The starting design is an antibody Fv modelled against a DUF3127 domain-containing protein from Prevotella sp. P2-180. Its heavy and light chains close around a target loop, while the heavy chain also lies across neighboring strands.

Target: MQVIAKIEKWAQQPDVQTQNGMTSKAQVVLRFPGGRNAEGFVGTVFGAVAGKPLAVGTIVVADVHFATHEYDGKVYQDVNIFDLMPLKSPQQ

Starting design: VH: QVQLVQSGAEVKKPGASVKVSCRASGYSDYYLVYSWVRQAPGQGLEWMGWILGRGSGADYSQKLQGRVTMTTDTSTNTVYMELRTLQSDDTAVYYCARSPLFSLPPPERGPEIVWGQGTTVTVSS VL: DVVMTQSPLSLPVTLGQPASISCRSSQSLVNSEGDTWLNWFQQGPGQSPRRLIYKASNRDSGVPDRFSGSGSGTDFTLKISRVEAEDVGVYYCMQNFGKEPTFGGGTKVEIK

A model of the two together, with the target as the first chain:
């Protein structure tokens, strides 16, 4: 799904092993429009986007996949971000 | 069943660029990646980089960084590899391959790799 | 970069006989979870590559059980228990442990 949000924070993550080798991984906190009480979520990005993150404050269209899976009787959610498309630079 | 169909052979002069397409039949998934591998005549395989099948996440080999760009067009299920500033040692067959992003399979897929037929690029003066 | 070294470069074989191909990496391919990030590929004449083995010893889908992979840390072997005519081609090991996948130089299998 695509959502409009502001990049609020990046968090470093260990690289992840993939079939294409060791790949960069990061978490990003995205904040929806709505003032100081706006909702937000954390998602995971991979590859060059994770290695050269967009500036905090950038307004983006994020392509997000909210996946669920079961393992050992427990339900898990993954929030993976496959694209961050800038709409505005910070301070705008 | 997925097939990868690549664009046709190309002949280029040194200093030019080439853009090879790789079109997947069937459905694109968030957790699929496209890799590019090339093979010079009589030589082994060389990994060039990978791109997400959906989105813009990509990584390139350090040797080719700055000369290679990979892009996707999700509306046509097509991945592109562009190599710039061509030299004679870029003469090769260029393969695209599709694989899962993670080593853990989706329930119905397993760790499956699908290959394109290859695209011959000849760089000659 | 992880350097992959294969031997032999050329392997003439008799149909129905076993074949063995060696691959050595410049560093261990075992990650912190205990997985070994080594693959074997086959390329028939005029064909695209095909993966045979992943994670050192697991056969990919549709690969006959006459193919087997083994090895530890830095030393790996691909075995063909009984060579068939369709097994002609070049075999490559490949590591996907490091930041960039790298291939061995290849081993050409030919029927005598």
């Amino acid at each position: 799904m695509q959502v409009i949000a502001k990049i609020e924070k990046w968090a470093q993550q260990p690289d992840v092993q993939t079939q294409n080798g060791m790949t960069s991984k990061a978490q990003v906190v995205l904040r929806f429009p709505g003032g100081r009480n706006a909702e937000g979520f954390v998602g995971t990005v991979f590859g060059a986007v994770a290695g050269k993150p967009l500036a905090v404050g950038t307004i983006v269209v994020a392509d997000v996949h909210f996946a669920t899976h079961e393992y050992d009787g427990k339900v898990y959610q993954d929030v993976n971000i496959f694209d961050l498309m800038p709409l505005k630079s910070p301070q705008q | 069943q997925v097939q990868l169909v690549q664009s046709g052979a190309e002949v280029k002069k040194p200093g030019a660029s080439v853009k090879v397409s790789c079109r997947a039949s069937g459905y694109s998934d968030y957790y699929l990646v496209y890799s590019w591998v090339r093979q010079a005549p009589g030589q082994g395989l060389e990994w060039m980089g990978w791109i997400l099948g959906r989105g813009s996440g990509a990584d390139y080999s350090q040797k080719l960084q700055g000369r290679v760009t990979m892009t996707t067009d999700t509306s046509t299920n097509t991945v592109y590899m562009e190599l710039r500033t061509l030299q004679s040692d870029d003469t090769a067959v260029y393969y695209c391959a599709r694989s899962p992003l993670f080593s853990l399979p989706p329930p119905e897929r397993g760790p499956e790799i699908v290959w394109g037929q290859g695209t011959t690029v000849t760089v000659s003066s | 970069d992880v350097v992959m070294t294969q031997s032999p470069l050329s392997l003439p074989v008799t149909l129905g006989q076993p074949a063995s191909i060696s691959c050595r990496s410049s560093q261990s391919l075992v990650n912190s979870e205990g997985d070994t990030w080594l693959n074997w590929f086959q390329q028939g004449p005029g064909q695209s590559p095909r993966r045979l083995i992943y994670k050192a010893s697991n056969r990919d889908s549709g690969v006959p059980d006459r193919f087997s992979g083994s090895g530890s840390g830095t030393d790996f072997t691909l075995k063909i228990s009984r060579v068939e005519a369709e097994d002609v081609g070049v075999y490559y090991c490949m590591q996907n442990f490091g930041k960039e996948p790298t291939f061995g130089g290849g081993t050409k299998v030919e029927i005598k």

All structures and binding outcomes here are computed by a predictive model rather than measured. Numbering runs sequentially along each chain, not by an antibody convention, and binder residues are marked heavy or light.

The target loop runs from V16 to T23. Light W37, R51 and CDR-L3 meet its Q17, Q19 and M22, while heavy S35, heavy W50 and light P101 surround N20. On the strands, heavy Y30 and Y31 cover target H65 and F82, and heavy S56 hydrogen-bonds to F82 and D83. Each step alters the template, meaning the best design so far, which is initially this one.

Q: What happens with heavy V33L, S56D and P111A, spread over the three heavy CDRs?

A: The variant is a far poorer predicted binder and is set aside. Heavy V33 and P111 only graze the target loop, whereas heavy S56 hydrogen-bonds to target D83. An aspartate there would put like charges together, a plausible cause, but the variant has no reliable pose and the changes cannot be separated.

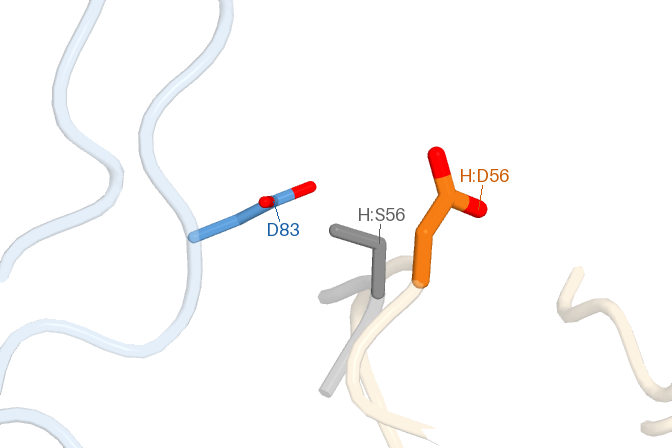
Heavy S56D beside target D83, with the old side chain gray, the new one orange and target residues blue, as in all close-ups. Dashes in these pictures mark polar contacts in a single prediction; a bond that most other predictions lack is treated as absent in the text.

Q: What does light F97P do in CDR-L3?

A: It is predicted to weaken binding greatly, so the template stays. Light F97 hydrogen-bonds to target Q17 through its backbone. Proline lacks an amide hydrogen and restricts backbone shape, either of which could disturb that bond, although no dependable pose emerges to confirm it.

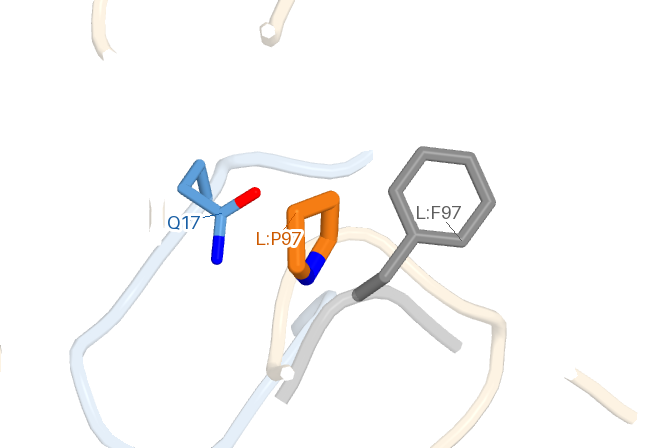
Light F97P with target Q17.

Q: How does heavy Y30F, which removes a hydroxyl from CDR-H1, compare?

A: It is predicted to bind worse and is not kept. The tyrosine hydrogen-bonds to target D63 and rests on D63, H65 and F82, while phenylalanine holds only H65. Heavy Y31 also loses its bond to H65, and new packing elsewhere does not compensate. The hydroxyl probably helps seat the ring on this partly polar surface.

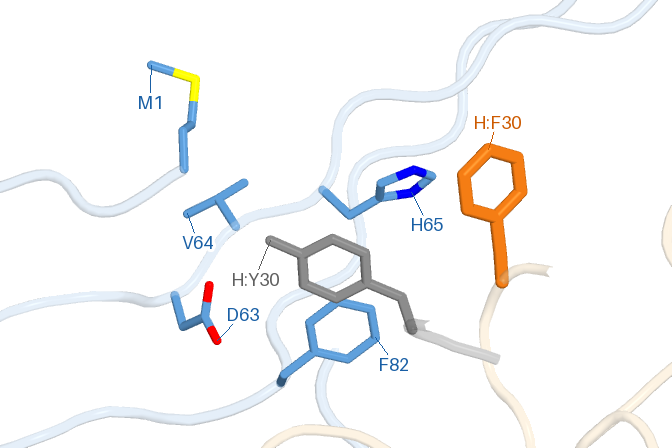
Heavy Y30F among target M1, D63, V64, H65 and F82.

Q: What about heavy V33H and P100L together with light W37T?

A: The combination is computed to be unfavorable, leaving the template as it is. The two heavy residues only brush the target loop, but light W37 in CDR-L1 lies against target Q17, and threonine offers much less surface. Without a trustworthy pose, that explanation remains a guess.

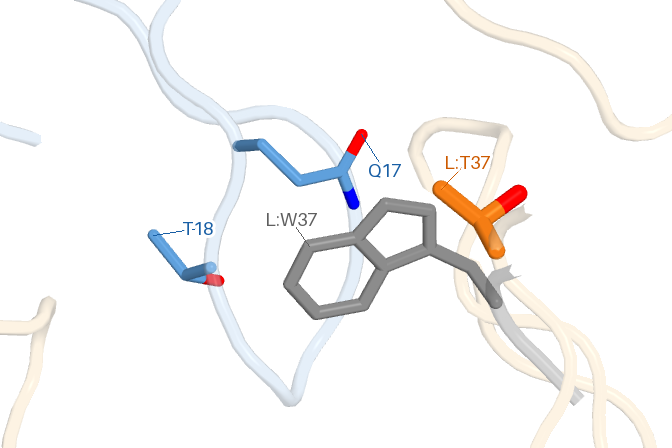
Light W37T near target Q17 and T18.

Q: Where do heavy Y31W, heavy P100N and light G98D lead?

A: Predicted binding is about the same, and none is adopted. Heavy W31 trades the tyrosine's hydrogen bonds to target H65 and N80 for packing on F46 and N80, while keeping F82. Heavy N100 gains a backbone bond to target Q19, and light D98 preserves the backbone pairing with M22. Gains and losses may cancel.

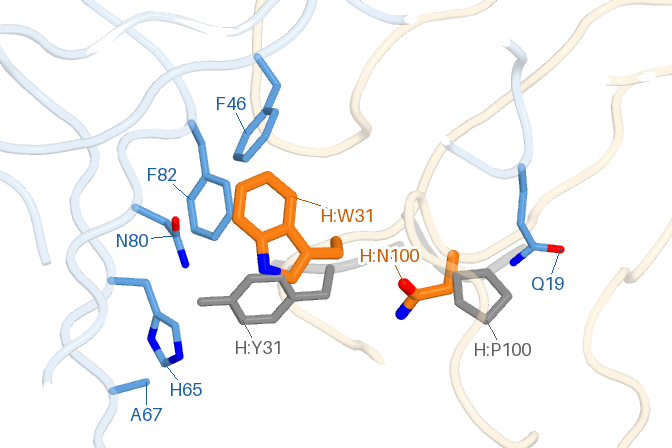
Heavy Y31W and P100N with target Q19, F46, H65, N80 and F82.

Q: How does the design respond to heavy P100T with light N31F and P101V?

A: This set is predicted to destabilize the complex and is dropped. In the template, heavy P100 and light N31 skim target Q19 and Q17, and light P101 sits against N20. All three changes border the same target loop, but the variant's placement is too uncertain to single one out.

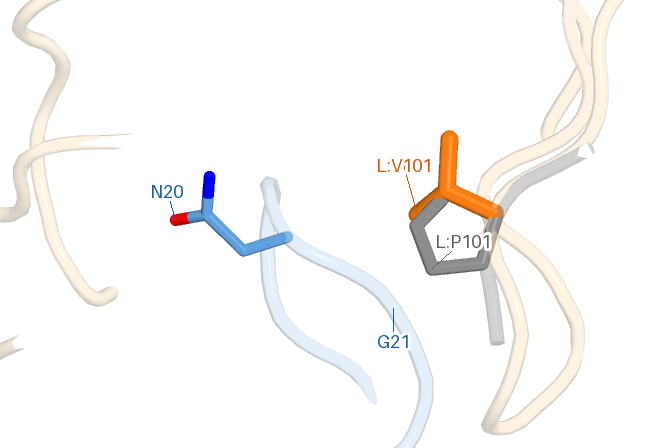
Light P101V next to target N20 and G21.

Q: And heavy R54Y in CDR-H2, paired with light P101L in CDR-L3?

A: The pair leaves predicted binding essentially unchanged, so the template stands. Heavy Y54 stays at the fringe of target D63 and F82, as the arginine does. Light L101 takes over the packing on target N20, suggesting that proline is not the only nonpolar residue that fits there.

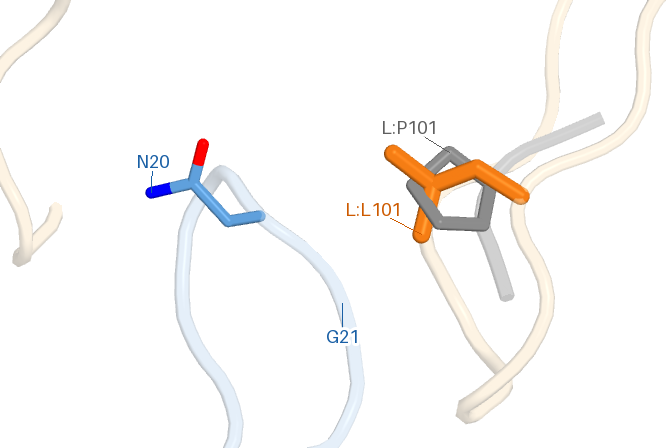
Light P101L next to target N20 and G21.

Q: What comes of heavy S35T in CDR-H1 and heavy P100Y in CDR-H3?

A: Together they are predicted to strengthen binding, and this becomes the template. Threonine keeps the hydrogen bond to target N20 and, with its extra methyl group, adds packing. Heavy framework residue W47 now bonds to N20 too. Heavy Y100 and L101 gain backbone bonds to target Q19, and L101 packs on T18.

Removing proline may free CDR-H3 to pair with the target loop. That cannot be the whole story, since the earlier variants replacing heavy P100 show no predicted gain, and neither change is tested alone.

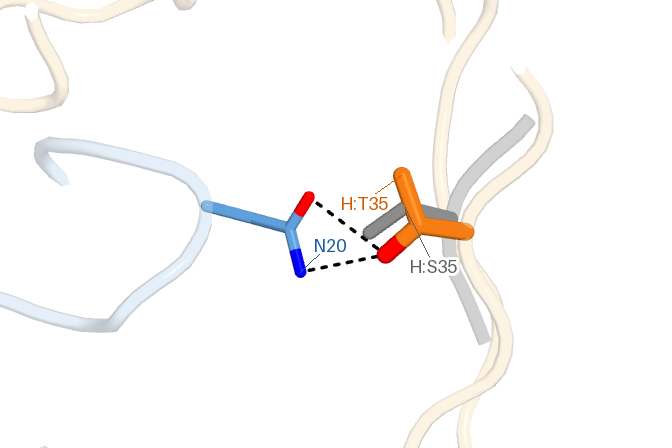
Heavy S35T at target N20.

Q: What follows from heavy S103L and P111N in CDR-H3, plus light G98R?

A: The result is a better predicted binder, and all three are carried forward. Heavy L103 packs on target Q19, which serine hardly reaches, and heavy N111 comes just within range of it. Light R98 retains the backbone pairing with target M22. Leucine covering the glutamine side chain is the most visible gain, though the credit belongs to the group.

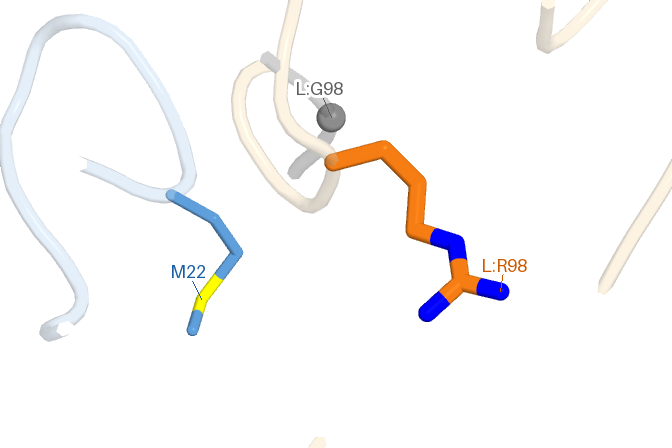
Light G98R with target M22.

Q: How do heavy Y31M, G55I and L101H fare, one in each heavy CDR?

A: They are predicted to weaken binding sharply and are discarded. Methionine cannot reproduce the hydroxyl bond from heavy Y31 to target N80, or its ring against H65 and F82. Isoleucine adds bulk near target F82 and D83, and histidine brings polarity where leucine covers T18 and F46. Any of these could matter, and there is no credible pose to decide among them.

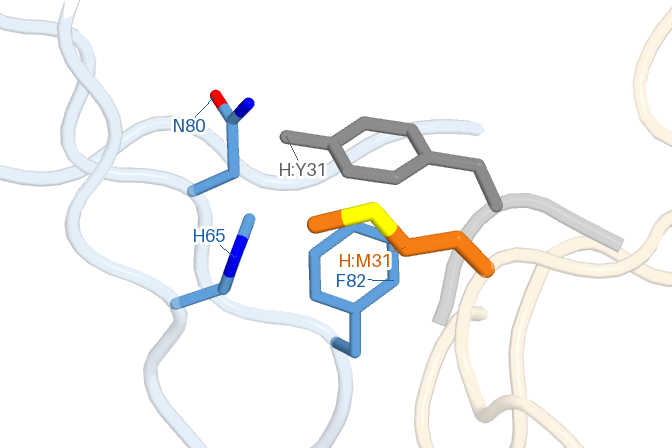
Heavy Y31M, laid onto the template's pose, with target H65, N80 and F82.

Q: What is the effect of heavy Y30S and L101I?

A: The variant is predicted to bind much worse, and the template is retained. Heavy S30 gives up the tyrosine's bonds to target D63 and the M1 backbone, and scarcely reaches H65 or F82. Heavy I101 keeps T18 and Q19 but loses F46. Heavy A58 also loses its backbone bond to target A48. A hydroxyl on a short side chain seems a poor substitute for tyrosine, though isoleucine may share the blame.

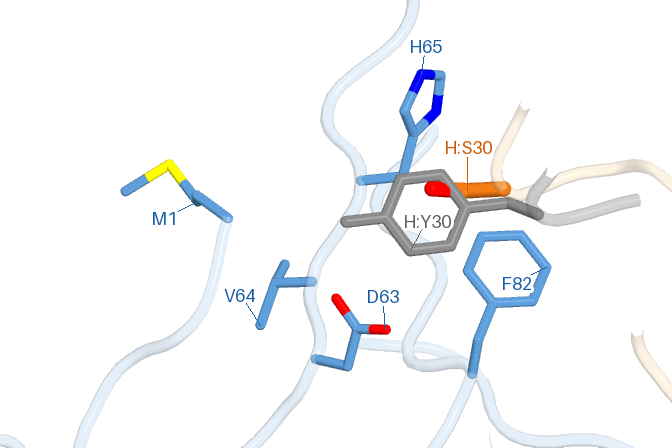
Heavy Y30S among target M1, D63, V64, H65 and F82.

Q: What does heavy G57K do in CDR-H2?

A: It is predicted to stabilize the complex and joins the template. Glycine only grazes target F46, whereas lysine packs on V49 in a short target helix, presumably through its long hydrocarbon stem. The predicted gain comes even though heavy Y30 loses its contacts with target D63, and heavy A58 its backbone bond to A48.

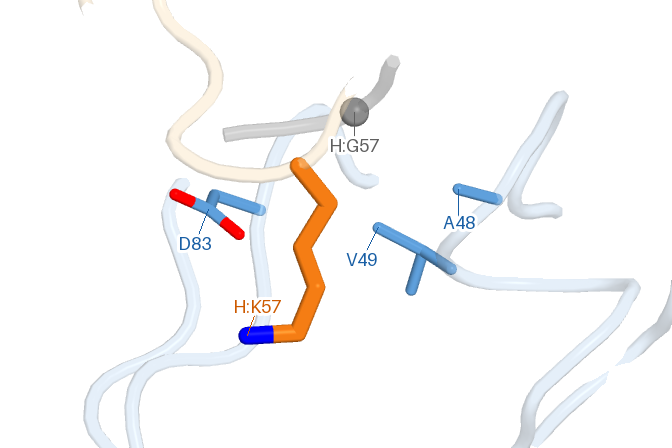
Heavy G57K near target A48, V49 and D83, with the old binder laid onto the new pose.

Q: What if the same CDR takes heavy G55P and K57S?

A: The pair is computed to be highly unfavorable and is not adopted. Heavy P55 gains packing on target F82 and D83, and heavy S57 swaps the V49 contact for a hydrogen bond to the F46 backbone. These new contacts do not explain the outcome. Losing V49 may be costly, and proline may strain a loop shaped around glycine.

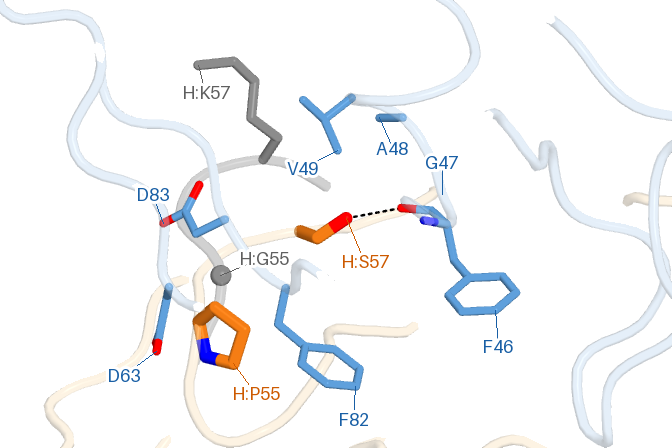
Heavy K57S and G55P with target F46, G47, A48, V49, D63, F82 and D83.

Q: How about heavy R54K in CDR-H2 with heavy S99R in CDR-H3?

A: This is a much poorer predicted binder, so the template holds. Heavy R54 by now forms a salt bridge with target D63, which lysine fails to keep despite its charge. Heavy R99 gains packing and a hydrogen bond at target Q19, but N20 loses its packing with heavy T35 and light P101 and its bond to heavy W47. The bulky arginine may crowd that pocket.

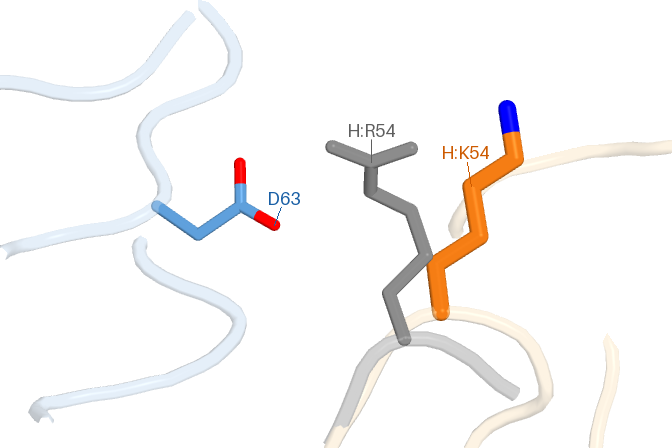
Heavy R54K opposite target D63.

Q: What do heavy V33I, A58R and S99H produce?

A: They are predicted to destabilize the complex severely, and none is kept. Heavy I33 and H99 remain marginal contacts of the target loop, and heavy R58 loses alanine's faint touch on target A48. Heavy Y30 lets go of target M1, and N20 again loses the heavy T35 packing and W47 bond. Both larger residues at heavy 99 accompany this loosening, which suggests that space is tight.

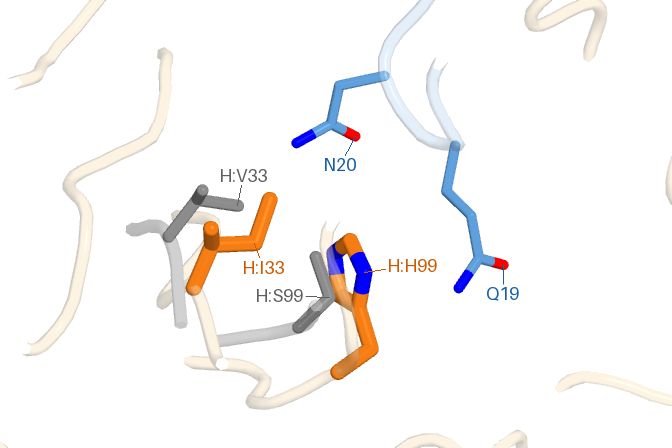
Heavy S99H and V33I by target Q19 and N20.

Q: How does heavy Y30F behave alongside heavy F102L in CDR-H3?

A: The variant is predicted to bind worse and is set aside. Heavy F30 still covers target H65 and F82 but loses the bond to the M1 backbone. Heavy L102 reaches only T18, where phenylalanine also spans V16 and F46. Both losses may count, and the first echoes the earlier step with Y30F alone.

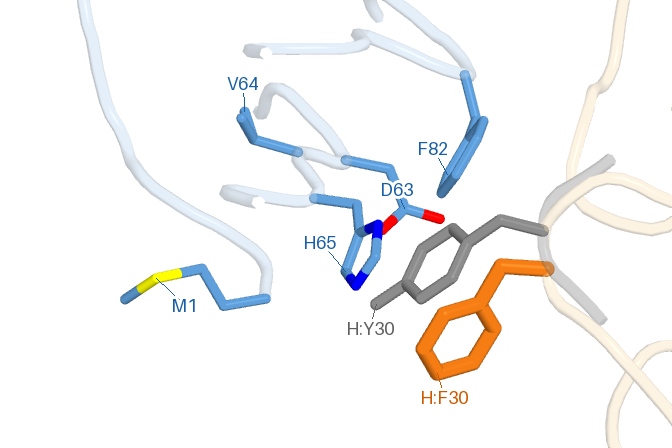
Heavy Y30F among target M1, D63, V64, H65 and F82.

The best design overall is the template carrying heavy S35T, G57K, P100Y, S103L and P111N with light G98R. It is predicted to bind far better than the start, and its interface is modelled with confidence.

Final design: VH: QVQLVQSGAEVKKPGASVKVSCRASGYSDYYLVYTWVRQAPGQGLEWMGWILGRGSKADYSQKLQGRVTMTTDTSTNTVYMELRTLQSDDTAVYYCARSYLFLLPPPERGNEIVWGQGTTVTVSS VL: DVVMTQSPLSLPVTLGQPASISCRSSQSLVNSEGDTWLNWFQQGPGQSPRRLIYKASNRDSGVPDRFSGSGSGTDFTLKISRVEAEDVGVYYCMQNFRKEPTFGGGTKVEIK

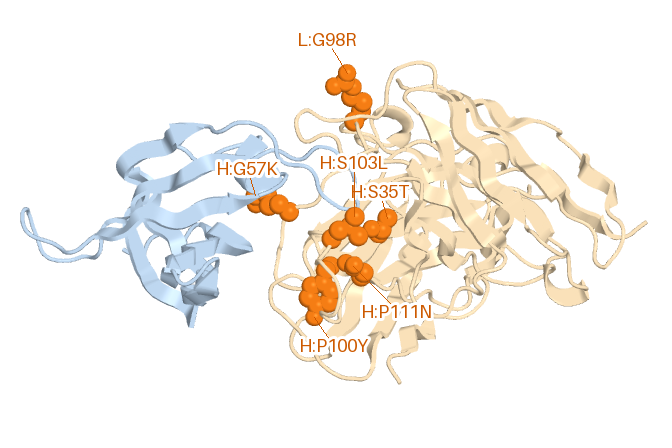
The whole final complex, with the target pale blue, the binder pale orange and side chains that differ from the start as orange spheres.

The predictions favor a binder that encloses the target's Q17 to M22 loop. Around N20, they favor a small hydroxyl residue such as heavy T35, tryptophans at heavy 47 and 50, and a nonpolar residue at light 101. Backbone bonds from heavy 100 and 101 and light 97 and 98 hold the loop, with light W37 against Q17 and light R51, light N96 and heavy L103 on Q19. Heavy L101 and F102 supply hydrophobic cover for T18 and F46.

On the target strands, the predictions favor tyrosine at heavy 30 and an aromatic at heavy 31 over H65 and F82, arginine at heavy 54 facing D63, and serine at heavy 56 beside D83. Lysine at heavy 57 extends the interface to V49.

They argue most directly against proline at light 97 and removing the hydroxyl of heavy Y30. Less certainly, because these changes come in groups, they discourage bulk at heavy 99, replacing heavy G55, an acid next to target D83, and shrinking light W37 or heavy F102.